# Substitutions in an antibody against thioredoxin-1

The target was thioredoxin-1 from Inbricusvirus inbricus: MTREEFDNAVAVGPKLMVRFTASWCGPCKVYGPVFDEVLDKHPEVNTLVIDADSNKELCASLGVRGLPTTMRFENGALYSTKVGSLTAGQLETILAG

The starting antibody Fv was: VH: EVQLQQSGAELVKPGASVKLSCTASGFTIDELAMHWVKQRPEKGLEWIGRISAYFGSTKYDPKFQDKATITADTSSNTAYLQLSSLTSEDTAVYYCAGSQSKYLAYWGQGTTLTVSS VL: DIQMTQSPASLSASVGETVTITCRASGNINYYFAWYQQKQGKSPQLLVYNAFLLADGVPSRFSGSGSGTQYSLKINSLQPEDFGSYYCQHGYSVPWTFGGGTKLEIK

Here is the predicted structure of the unmutated complex.
């Protein structure tokens, strides 16, 4: 995914949650199901899952240094970034904030 | 490398039950949701349902809620589709698939089920 | 339930032509939209996700577009390997549903 494609993806709706992951990332394997379960309850919030190994240049340009990383975008602008596995409660807090 | 290997073709009689299997390699099935999709020869694709093995939760299309049961066994890394009270309308190819976000990123090779008297 | 109306049901075109396949959702699906390619005798494979993002290894002659309830797949400069069936899908809500499919035949 190019940076332009990413910027277009974050611009198309009012709310977007992006999750950065990799197959070698142990915490990501547990976090993925939790993220999906929470976001299923919020269909007005779009989601994007990015494999860091296939998107190294994109991750570098976005400052993604650790995995998993969760970013919330609102109206095309980065609203928050959290590094590490989040609980369902932490995800709901990000969605509300 | 992610692969989904499905069980072999089945020929069964009306009224019976069948249990189809889908074994994953390259990931564990509790990392993502496992889905089942039906395809009849003259028809398109129909989503049956999914299981999140991590939570042990399932979701079904209402059309399949009394027909299909989706289960998972994390110790064998295998998802299952059980179909009950088989009729000729159940003759189809059945795919398992693994989702990322809201799309089906990984697909098994399909299992042909034939229901014939 | 959200229904996907896909058109055309079949399409015949020559190598080098550009074709467009469309899907209309019966309700807003917020870009939870994907395209799949199924070659004869094979399983479906992801082609486009989030309405416009190409899956890994998909040639740039494929492009997805749309918003709200209307989405399109465009194939520029058709190649012989592009023939097969194409399906759209929404993942906005349970149940997930597919369009009726488009069979693309190359002359």
């Amino acid at each position: 995914m190019t940076r332009e494609e990413f910027d277009n993806a974050v611009a198309v709706g009012p709310k977007l949650m992006v999750r950065f992951t990799a197959s070698w990332c142990g915490p990501c394997k547990v976090y993925g199901p939790v993220f999906d379960e929470v976001l299923d309850k919020h269909p007005e919030v779009n989601t994007l899952v990015i494999d860091a190994d296939s998107n190294k240049e994109l991750c570098a340009s976005l400052g993604v240094r650790g995995l998993p990383t969760t970013m919330r975008f609102e109206n095309g602008a980065l609203y928050s970034t959290k590094v590490g596995s989040l609980t369902a409660g932490q995800l709901e807090t990000i969605l509300a904030g | 490398e992610v692969q989904l290997q499905q069980s072999g073709a089945e020929l069964v009689k009306p009224g019976a039950s069948v249990k189809l299997s889908c074994t994953a390699s390259g990931f564990t099935i509790d990392e993502l949701a496992m889905h089942w999709v039906k395809q009849r020869p003259e028809k398109g694709l129909e989503w049956i349902g999914r299981i999140s093995a991590y939570f042990g939760s399932t979701k079904y299309d209402p059309k399949f809620q009394d027909k299909a049961t989706i289960t998972a066994d994390t110790s064998s890394n295998t998802a299952y589709l059980q179909l009950s009270s088989l009729t000729s309308e159940d003759t189809a190819v059945y795919y398992c698939a693994g989702s990322q976000s809201k799309y089906l990123a990984y697909w098994g090779q399909g299992t042909t089920l034939t229901v014939s008297s | 339930d959200i229904q996907m109306t896909q058109s055309p049901a079949s399409l015949s075109a020559s190598v080098g032509e550009t074709v467009t396949i469309t899907c209309r959702a019966s309700g807003n699906i917020n870009y939870y939209f994907a395209w799949y390619q199924q070659k004869q005798g094979k399983s479906p494979q992801l082609l486009v996700y989030n309405a416009f993002l190409l899956a890994d290894g998909v040639p740039s002659r494929f492009s997805g577009s749309g918003s709200g309830t209307q989405y399109s797949l465009k194939i520029n400069s058709l190649q012989p390997e592009d023939f097969g069936s194409y399906y759209c899908q929404h993942g906005y809500s349970v149940p997930w549903t597919f369009g009726g499919g488009t069979k693309l035949e190359i002359k």

Residues are numbered sequentially along each chain. All structures and binding effects here are computational predictions, not laboratory observations.

The heavy chain faced a target helix bearing P33, V34 and the acidic E37 and D40. The light chain covered the target loop around P43 and a patch formed by N8, A9 and V12. Both reached the target strand containing N46 and T47.

## Mutant 1: heavy-chain A33F and K102R

Heavy-chain A33 had no steady contact, while heavy-chain K102 formed a salt bridge with target D40. The mutant was a far better predicted binder than the start and became the running best.

The phenylalanine rested against target D36. The arginine lay against target D40 and P43 and hydrogen-bonded to the L39 and D40 backbone, while heavy-chain K59 gained a salt bridge to D40. Filling space and engaging backbone may both have helped.

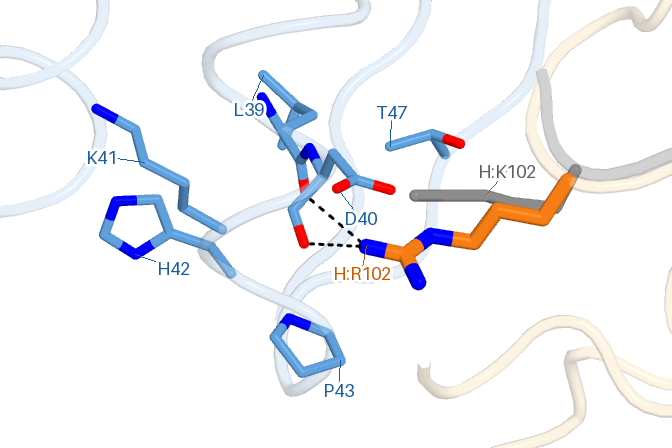
Heavy-chain K102R near target L39, D40 and P43, with the old side chain gray, the new one orange and target residues blue. The close-ups each come from a single predicted structure, whose polar contacts are dashed; some don't hold up in repeat predictions, and the text doesn't count them.

## Mutant 2: heavy-chain Q100E and light-chain Y31I

Heavy-chain Q100 made no consistent contact, and light-chain Y31 touched target V12. The pair was predicted to diminish binding and was dropped.

The glutamate found no steady partner, while the isoleucine touched target V12 and N46. These contacts did not explain the decline.

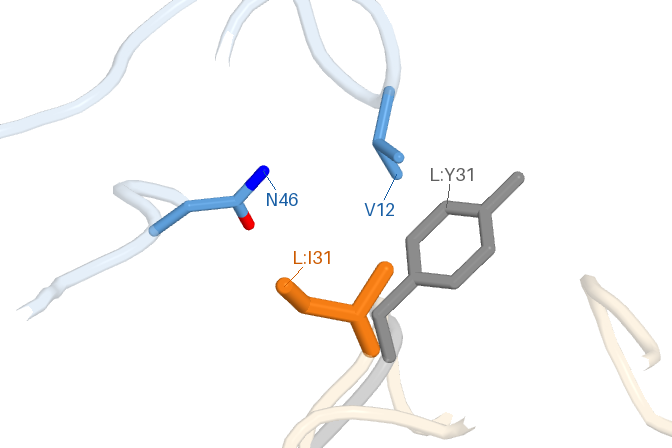
Light-chain Y31I beside target V12 and N46.

## Mutant 3: heavy-chain S52V and S101N

Heavy-chain S52 grazed target E37, and heavy-chain S101 hydrogen-bonded to target T47. This was a much poorer predicted binder than the running best.

The asparagine still bonded to target T47, while the valine only brushed P33. Losing a hydroxyl near an acid may have hurt, but the contacts gave no clear cause.

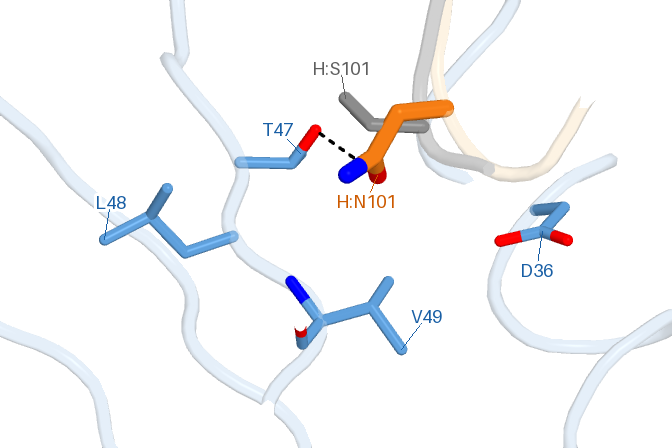
Heavy-chain S101N near target D36, T47 and V49.

## Mutant 4: heavy-chain S101N and light-chain Y32W

Heavy-chain S101 bonded to target T47. Light-chain Y32 lay against target P43 and N46 and bonded to the V45 backbone. The substitutions were predicted to boost binding, and both were carried forward.

The asparagine bonded to both backbone and side chain of target T47. The tryptophan covered target P43, N46 and T47 and bonded to the P43 backbone. An amide that both donates and accepts hydrogen bonds, together with a broader ring, plausibly suited this exposed stretch.

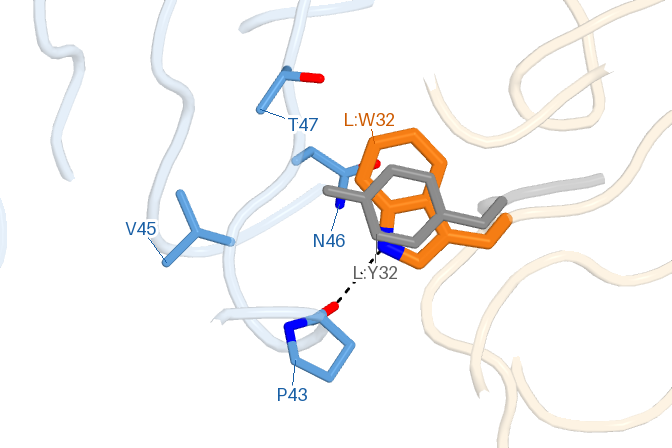
Light-chain Y32W beside target P43, V45, N46 and T47.

## Mutant 5: light-chain Y31E and N50G

Light-chain Y31 touched target V12, and light-chain N50 bonded to the target T47 backbone. The result was a far poorer predicted binder and was discarded.

It could not be placed reliably on the target. A charge beside nonpolar target V12 and the loss of the amide were both possible causes.

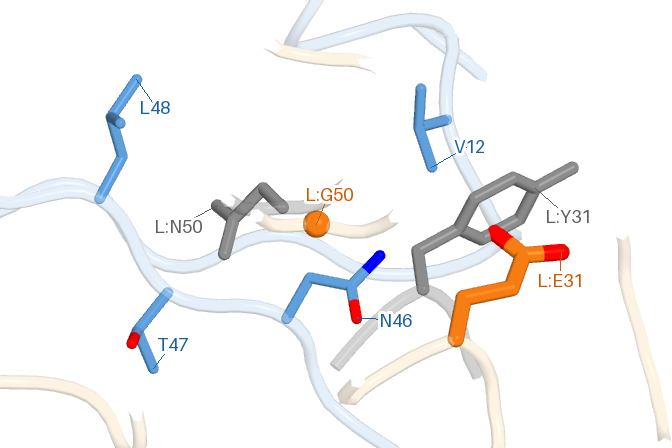
Light-chain Y31E and N50G near target V12, N46 and T47.

## Mutant 6: heavy-chain S57T and light-chain L53Q

Heavy-chain S57 hydrogen-bonded to target E37, while light-chain L53 sat against target M1 and A9. Replacing them was predicted to diminish binding sharply, so the running best stood.

Both new residues made only glancing contact, and light-chain F52 lost its hold on target N8 and A9. The cost probably came from the missing hydrogen bond, the loosened nonpolar patch, or both.

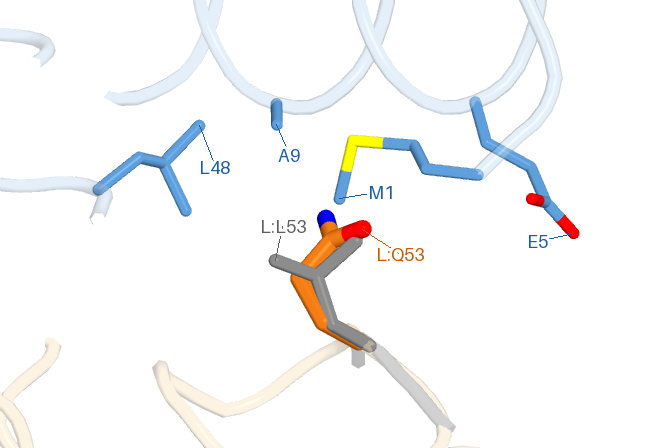
Light-chain L53Q near target M1, E5 and A9.

## Mutant 7: heavy-chain Y54L and light-chain W32Y

Heavy-chain Y54 touched target P33, and light-chain W32 spanned target P43, N46 and T47. The mutant, a much poorer predicted binder, was not kept.

The leucine still touched target P33, but the restored tyrosine no longer covered T47, and heavy-chain N101 lost its backbone bond there. A weaker hold on the strand was a likely factor, although the leucine could also have contributed.

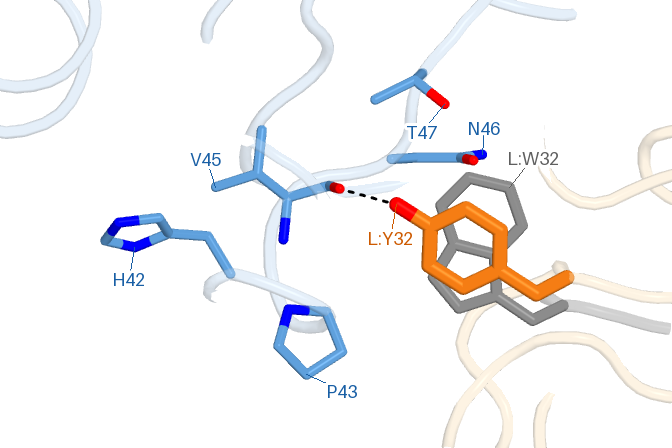
Light-chain W32Y beside target P43, V45, N46 and T47.

## Mutant 8: heavy-chain F55S and light-chain Y31I

Heavy-chain F55 lay across target P33, V34 and E37, and light-chain Y31 touched target V12. This combination was a better predicted binder and became the running best.

The new serine and heavy-chain S52 both hydrogen-bonded to target E37, which heavy-chain F33 now touched too. The isoleucine rested on target N46. Hydroxyls may have suited the carboxylate better than a nonpolar ring did, though neither substitution was tested alone.

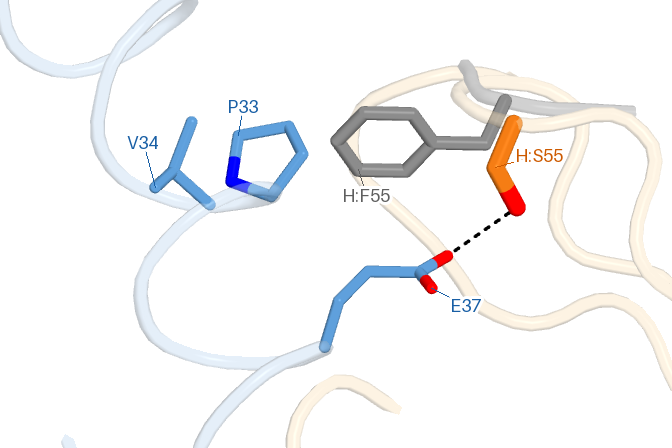
Heavy-chain F55S beside target P33, V34 and E37.

## Mutant 9: heavy-chain N101G and light-chain F52D

Heavy-chain N101 bonded to target T47, and light-chain F52 covered target N8, A9 and V12. The changes were predicted to diminish binding greatly and were dropped.

The glycine merely grazed target D36, and the aspartate had no lasting contact. Glycine has no side chain to reach the strand, and a charge probably fitted the largely nonpolar patch badly.

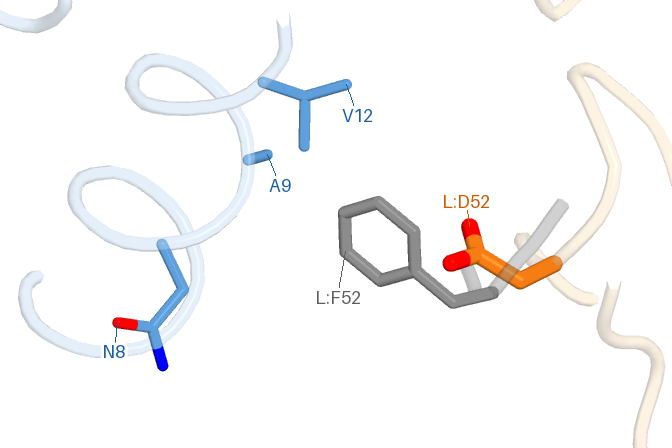
Light-chain F52D near target N8, A9 and V12.

## Mutant 10: heavy-chain S52M and R102F

Heavy-chain S52 bonded to target E37. Heavy-chain R102 held target D40 through a salt bridge and a backbone hydrogen bond, and also touched P43. A far poorer predicted binder resulted, leaving the running best unchanged.

No dependable arrangement of the complex emerged. Presumably the nonpolar replacements left the target's acids short of partners.

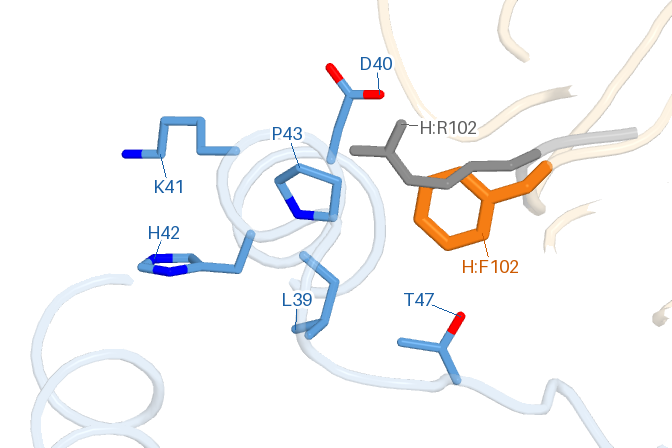
Heavy-chain R102F, overlaid on the earlier design's pose, near target L39, D40 and P43.

## Mutant 11: heavy-chain S55Y and R102Y

Heavy-chain S55 bonded to target E37, and heavy-chain R102 paired with target D40. The tyrosines were predicted to diminish binding severely, and neither was retained.

The antibody's placement was uncertain. Tyrosine can donate a hydrogen bond, but it lacks arginine's charge and may have crowded the serine's site.

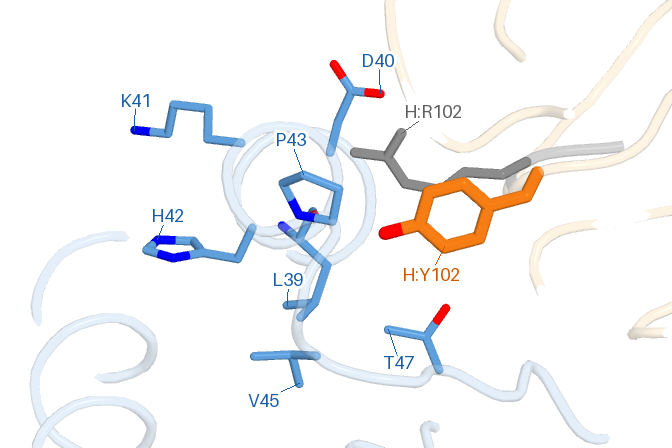
Heavy-chain R102Y, overlaid on the earlier design's pose, near target D40, P43 and V45.

## Mutant 12: heavy-chain R50E and R102L

Both arginines formed salt bridges with target D40. Without them the antibody was a far poorer predicted binder, and the running best stayed.

Its contacts could not be assigned with confidence. Removing both positive charges and adding a negative one probably turned attraction to target D40 into repulsion.

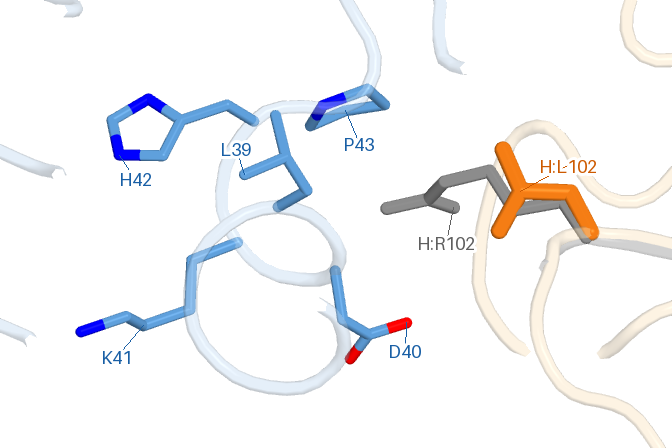
Heavy-chain R102L, overlaid on the earlier design's pose, near target L39, D40 and P43.

## Mutant 13: heavy-chain S52G and N101R

Heavy-chain S52 and N101 hydrogen-bonded to target E37 and T47, respectively. This pair was predicted to diminish binding greatly and was set aside.

The arginine formed a salt bridge with target D36, touched V49 and bonded to T47, though no longer to its backbone. The glycine scarcely reached target E37. The new salt bridge apparently could not offset the lost hydrogen bonds or the added bulk.

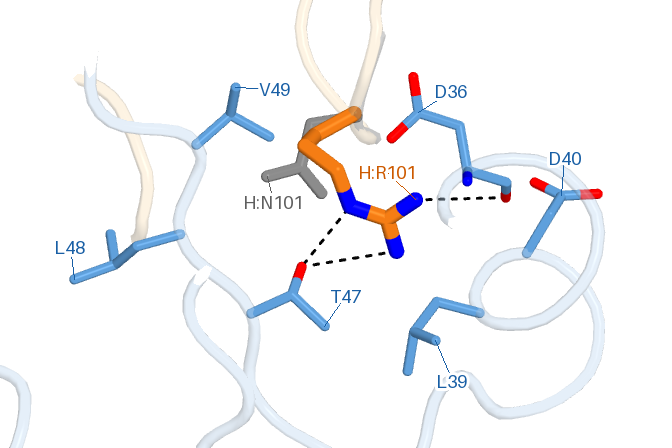
Heavy-chain N101R near target D36, T47 and V49.

## Mutant 14: heavy-chain R102L and light-chain L53I

Heavy-chain R102 engaged target D40 and P43, while light-chain L53 touched target M1. The mutant was a much poorer predicted binder and was discarded.

No trustworthy binding geometry was found. Since leucine to isoleucine is a mild change, the missing arginine was the likelier cause.

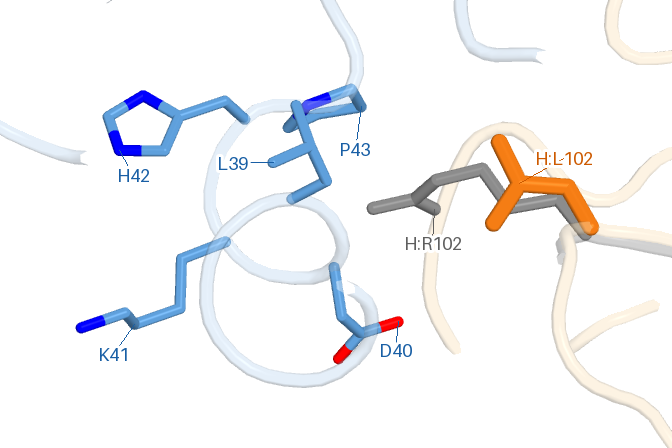
Heavy-chain R102L, superimposed on the earlier design's pose, beside target D40, H42 and P43.

## Mutant 15: heavy-chain D30T and Q100E

Heavy-chain D30 brushed target P33, and heavy-chain Q100 grazed target R19, D36 and V49. Predicted binding was essentially unchanged, so the running best remained.

The threonine stayed peripheral. The glutamate touched target V49 and formed a salt bridge with R19, but sat close to the negative D36. Attraction and repulsion may have cancelled.

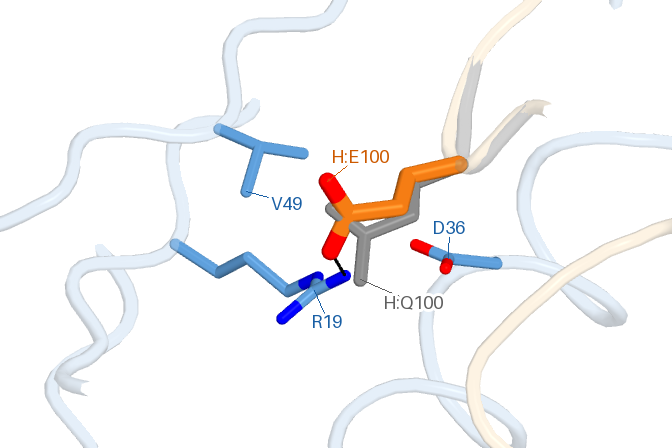
Heavy-chain Q100E among target R19, D36 and V49.

## Mutant 16: heavy-chain Y54I and N101F

Heavy-chain Y54 covered target P33, V34 and E37, and heavy-chain N101 bonded to target T47. Predicted to diminish binding steeply, these substitutions went no further.

The isoleucine retained only target P33. The phenylalanine touched target D36, L39, D40 and T47 but made no hydrogen bonds. Reduced helix coverage and a nonpolar ring among acids were both plausible costs.

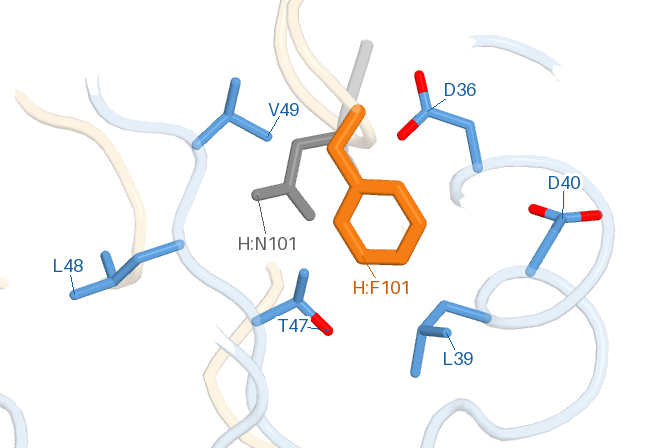
Heavy-chain N101F near target D36, L39, D40 and T47.

## Mutant 17: heavy-chain N101T and light-chain Y92M

Heavy-chain N101 bonded to target T47, and light-chain Y92 leaned on target P43. This was a comparable predicted binder and did not displace the running best.

The threonine rested against target T47 without hydrogen bonds, and the methionine preserved the P43 contact. The asparagine's bonds therefore seemed dispensable when a compact side chain filled the space.

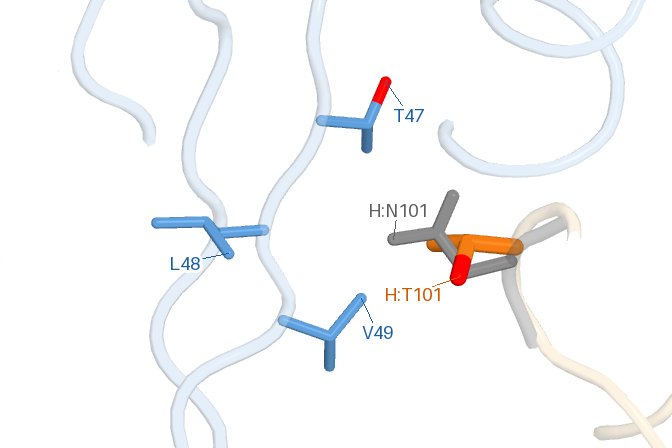
Heavy-chain N101T beside target T47, L48 and V49.

## Mutant 18: heavy-chain Y54L and light-chain W32N

Heavy-chain Y54 lay over target P33, V34 and E37, and light-chain W32 over target P43, N46 and T47. The mutant was a poorer predicted binder and was not adopted.

The leucine touched only target P33. The asparagine kept the bond to the target P43 backbone but none of the ring's packing, suggesting that broad coverage mattered at one or both positions.

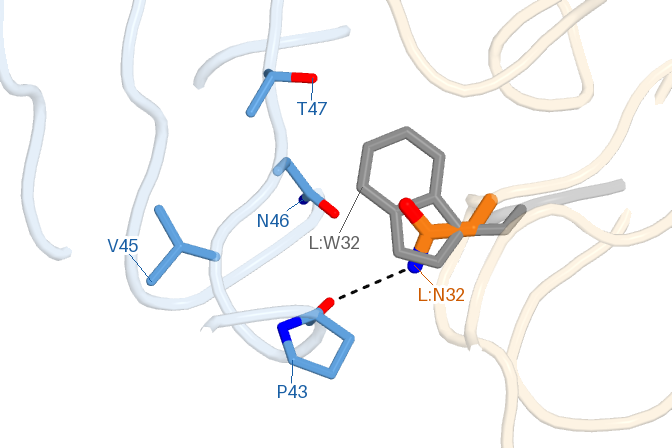
Light-chain W32N beside target P43, N46 and T47.

## The resulting design

The overall best was mutant 8, a far better predicted binder than the start, with a confidently modelled interface. It carried heavy-chain A33F, F55S, S101N and K102R, plus light-chain Y31I and Y32W.

Its sequence was: VH: EVQLQQSGAELVKPGASVKLSCTASGFTIDELFMHWVKQRPEKGLEWIGRISAYSGSTKYDPKFQDKATITADTSSNTAYLQLSSLTSEDTAVYYCAGSQNRYLAYWGQGTTLTVSS VL: DIQMTQSPASLSASVGETVTITCRASGNINIWFAWYQQKQGKSPQLLVYNAFLLADGVPSRFSGSGSGTQYSLKINSLQPEDFGSYYCQHGYSVPWTFGGGTKLEIK

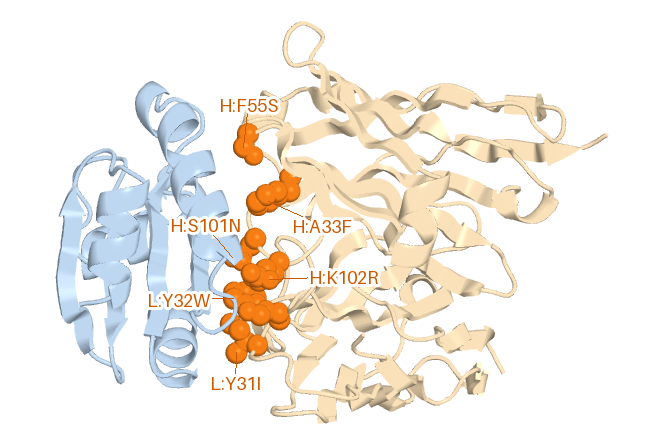
The whole final complex, with the target pale blue, the antibody pale orange and side chains that differ from the start as orange spheres.

## What this target wants from a binder

The predictions favored positive and polar partners for the acidic helix: arginines at heavy-chain 50 and 102 for target D40, and serines at heavy-chain 52 and 55 for target E37. At target T47 they favored a compact polar residue at heavy-chain 101, either asparagine or threonine, alongside light-chain N50.

Around these polar contacts, the favored designs had broad rings: heavy-chain F33 and Y54 on the helix, light-chain W32 over target P43, N46 and T47, and light-chain F52 on target N8, A9 and V12, with the nonpolar light-chain L53 beside it.

Substitutions came in pairs, so these individual preferences are inferences. The clearest thing to avoid was replacing heavy-chain R102 with an uncharged aromatic or aliphatic residue, since every such mutant was a far poorer predicted binder. The predictions also disfavored removing the hydroxyl at heavy-chain 52, placing glycine or a bulky residue at heavy-chain 101, shrinking heavy-chain Y54 or light-chain W32, and putting acidic or strongly polar side chains against target M1, A9 and V12.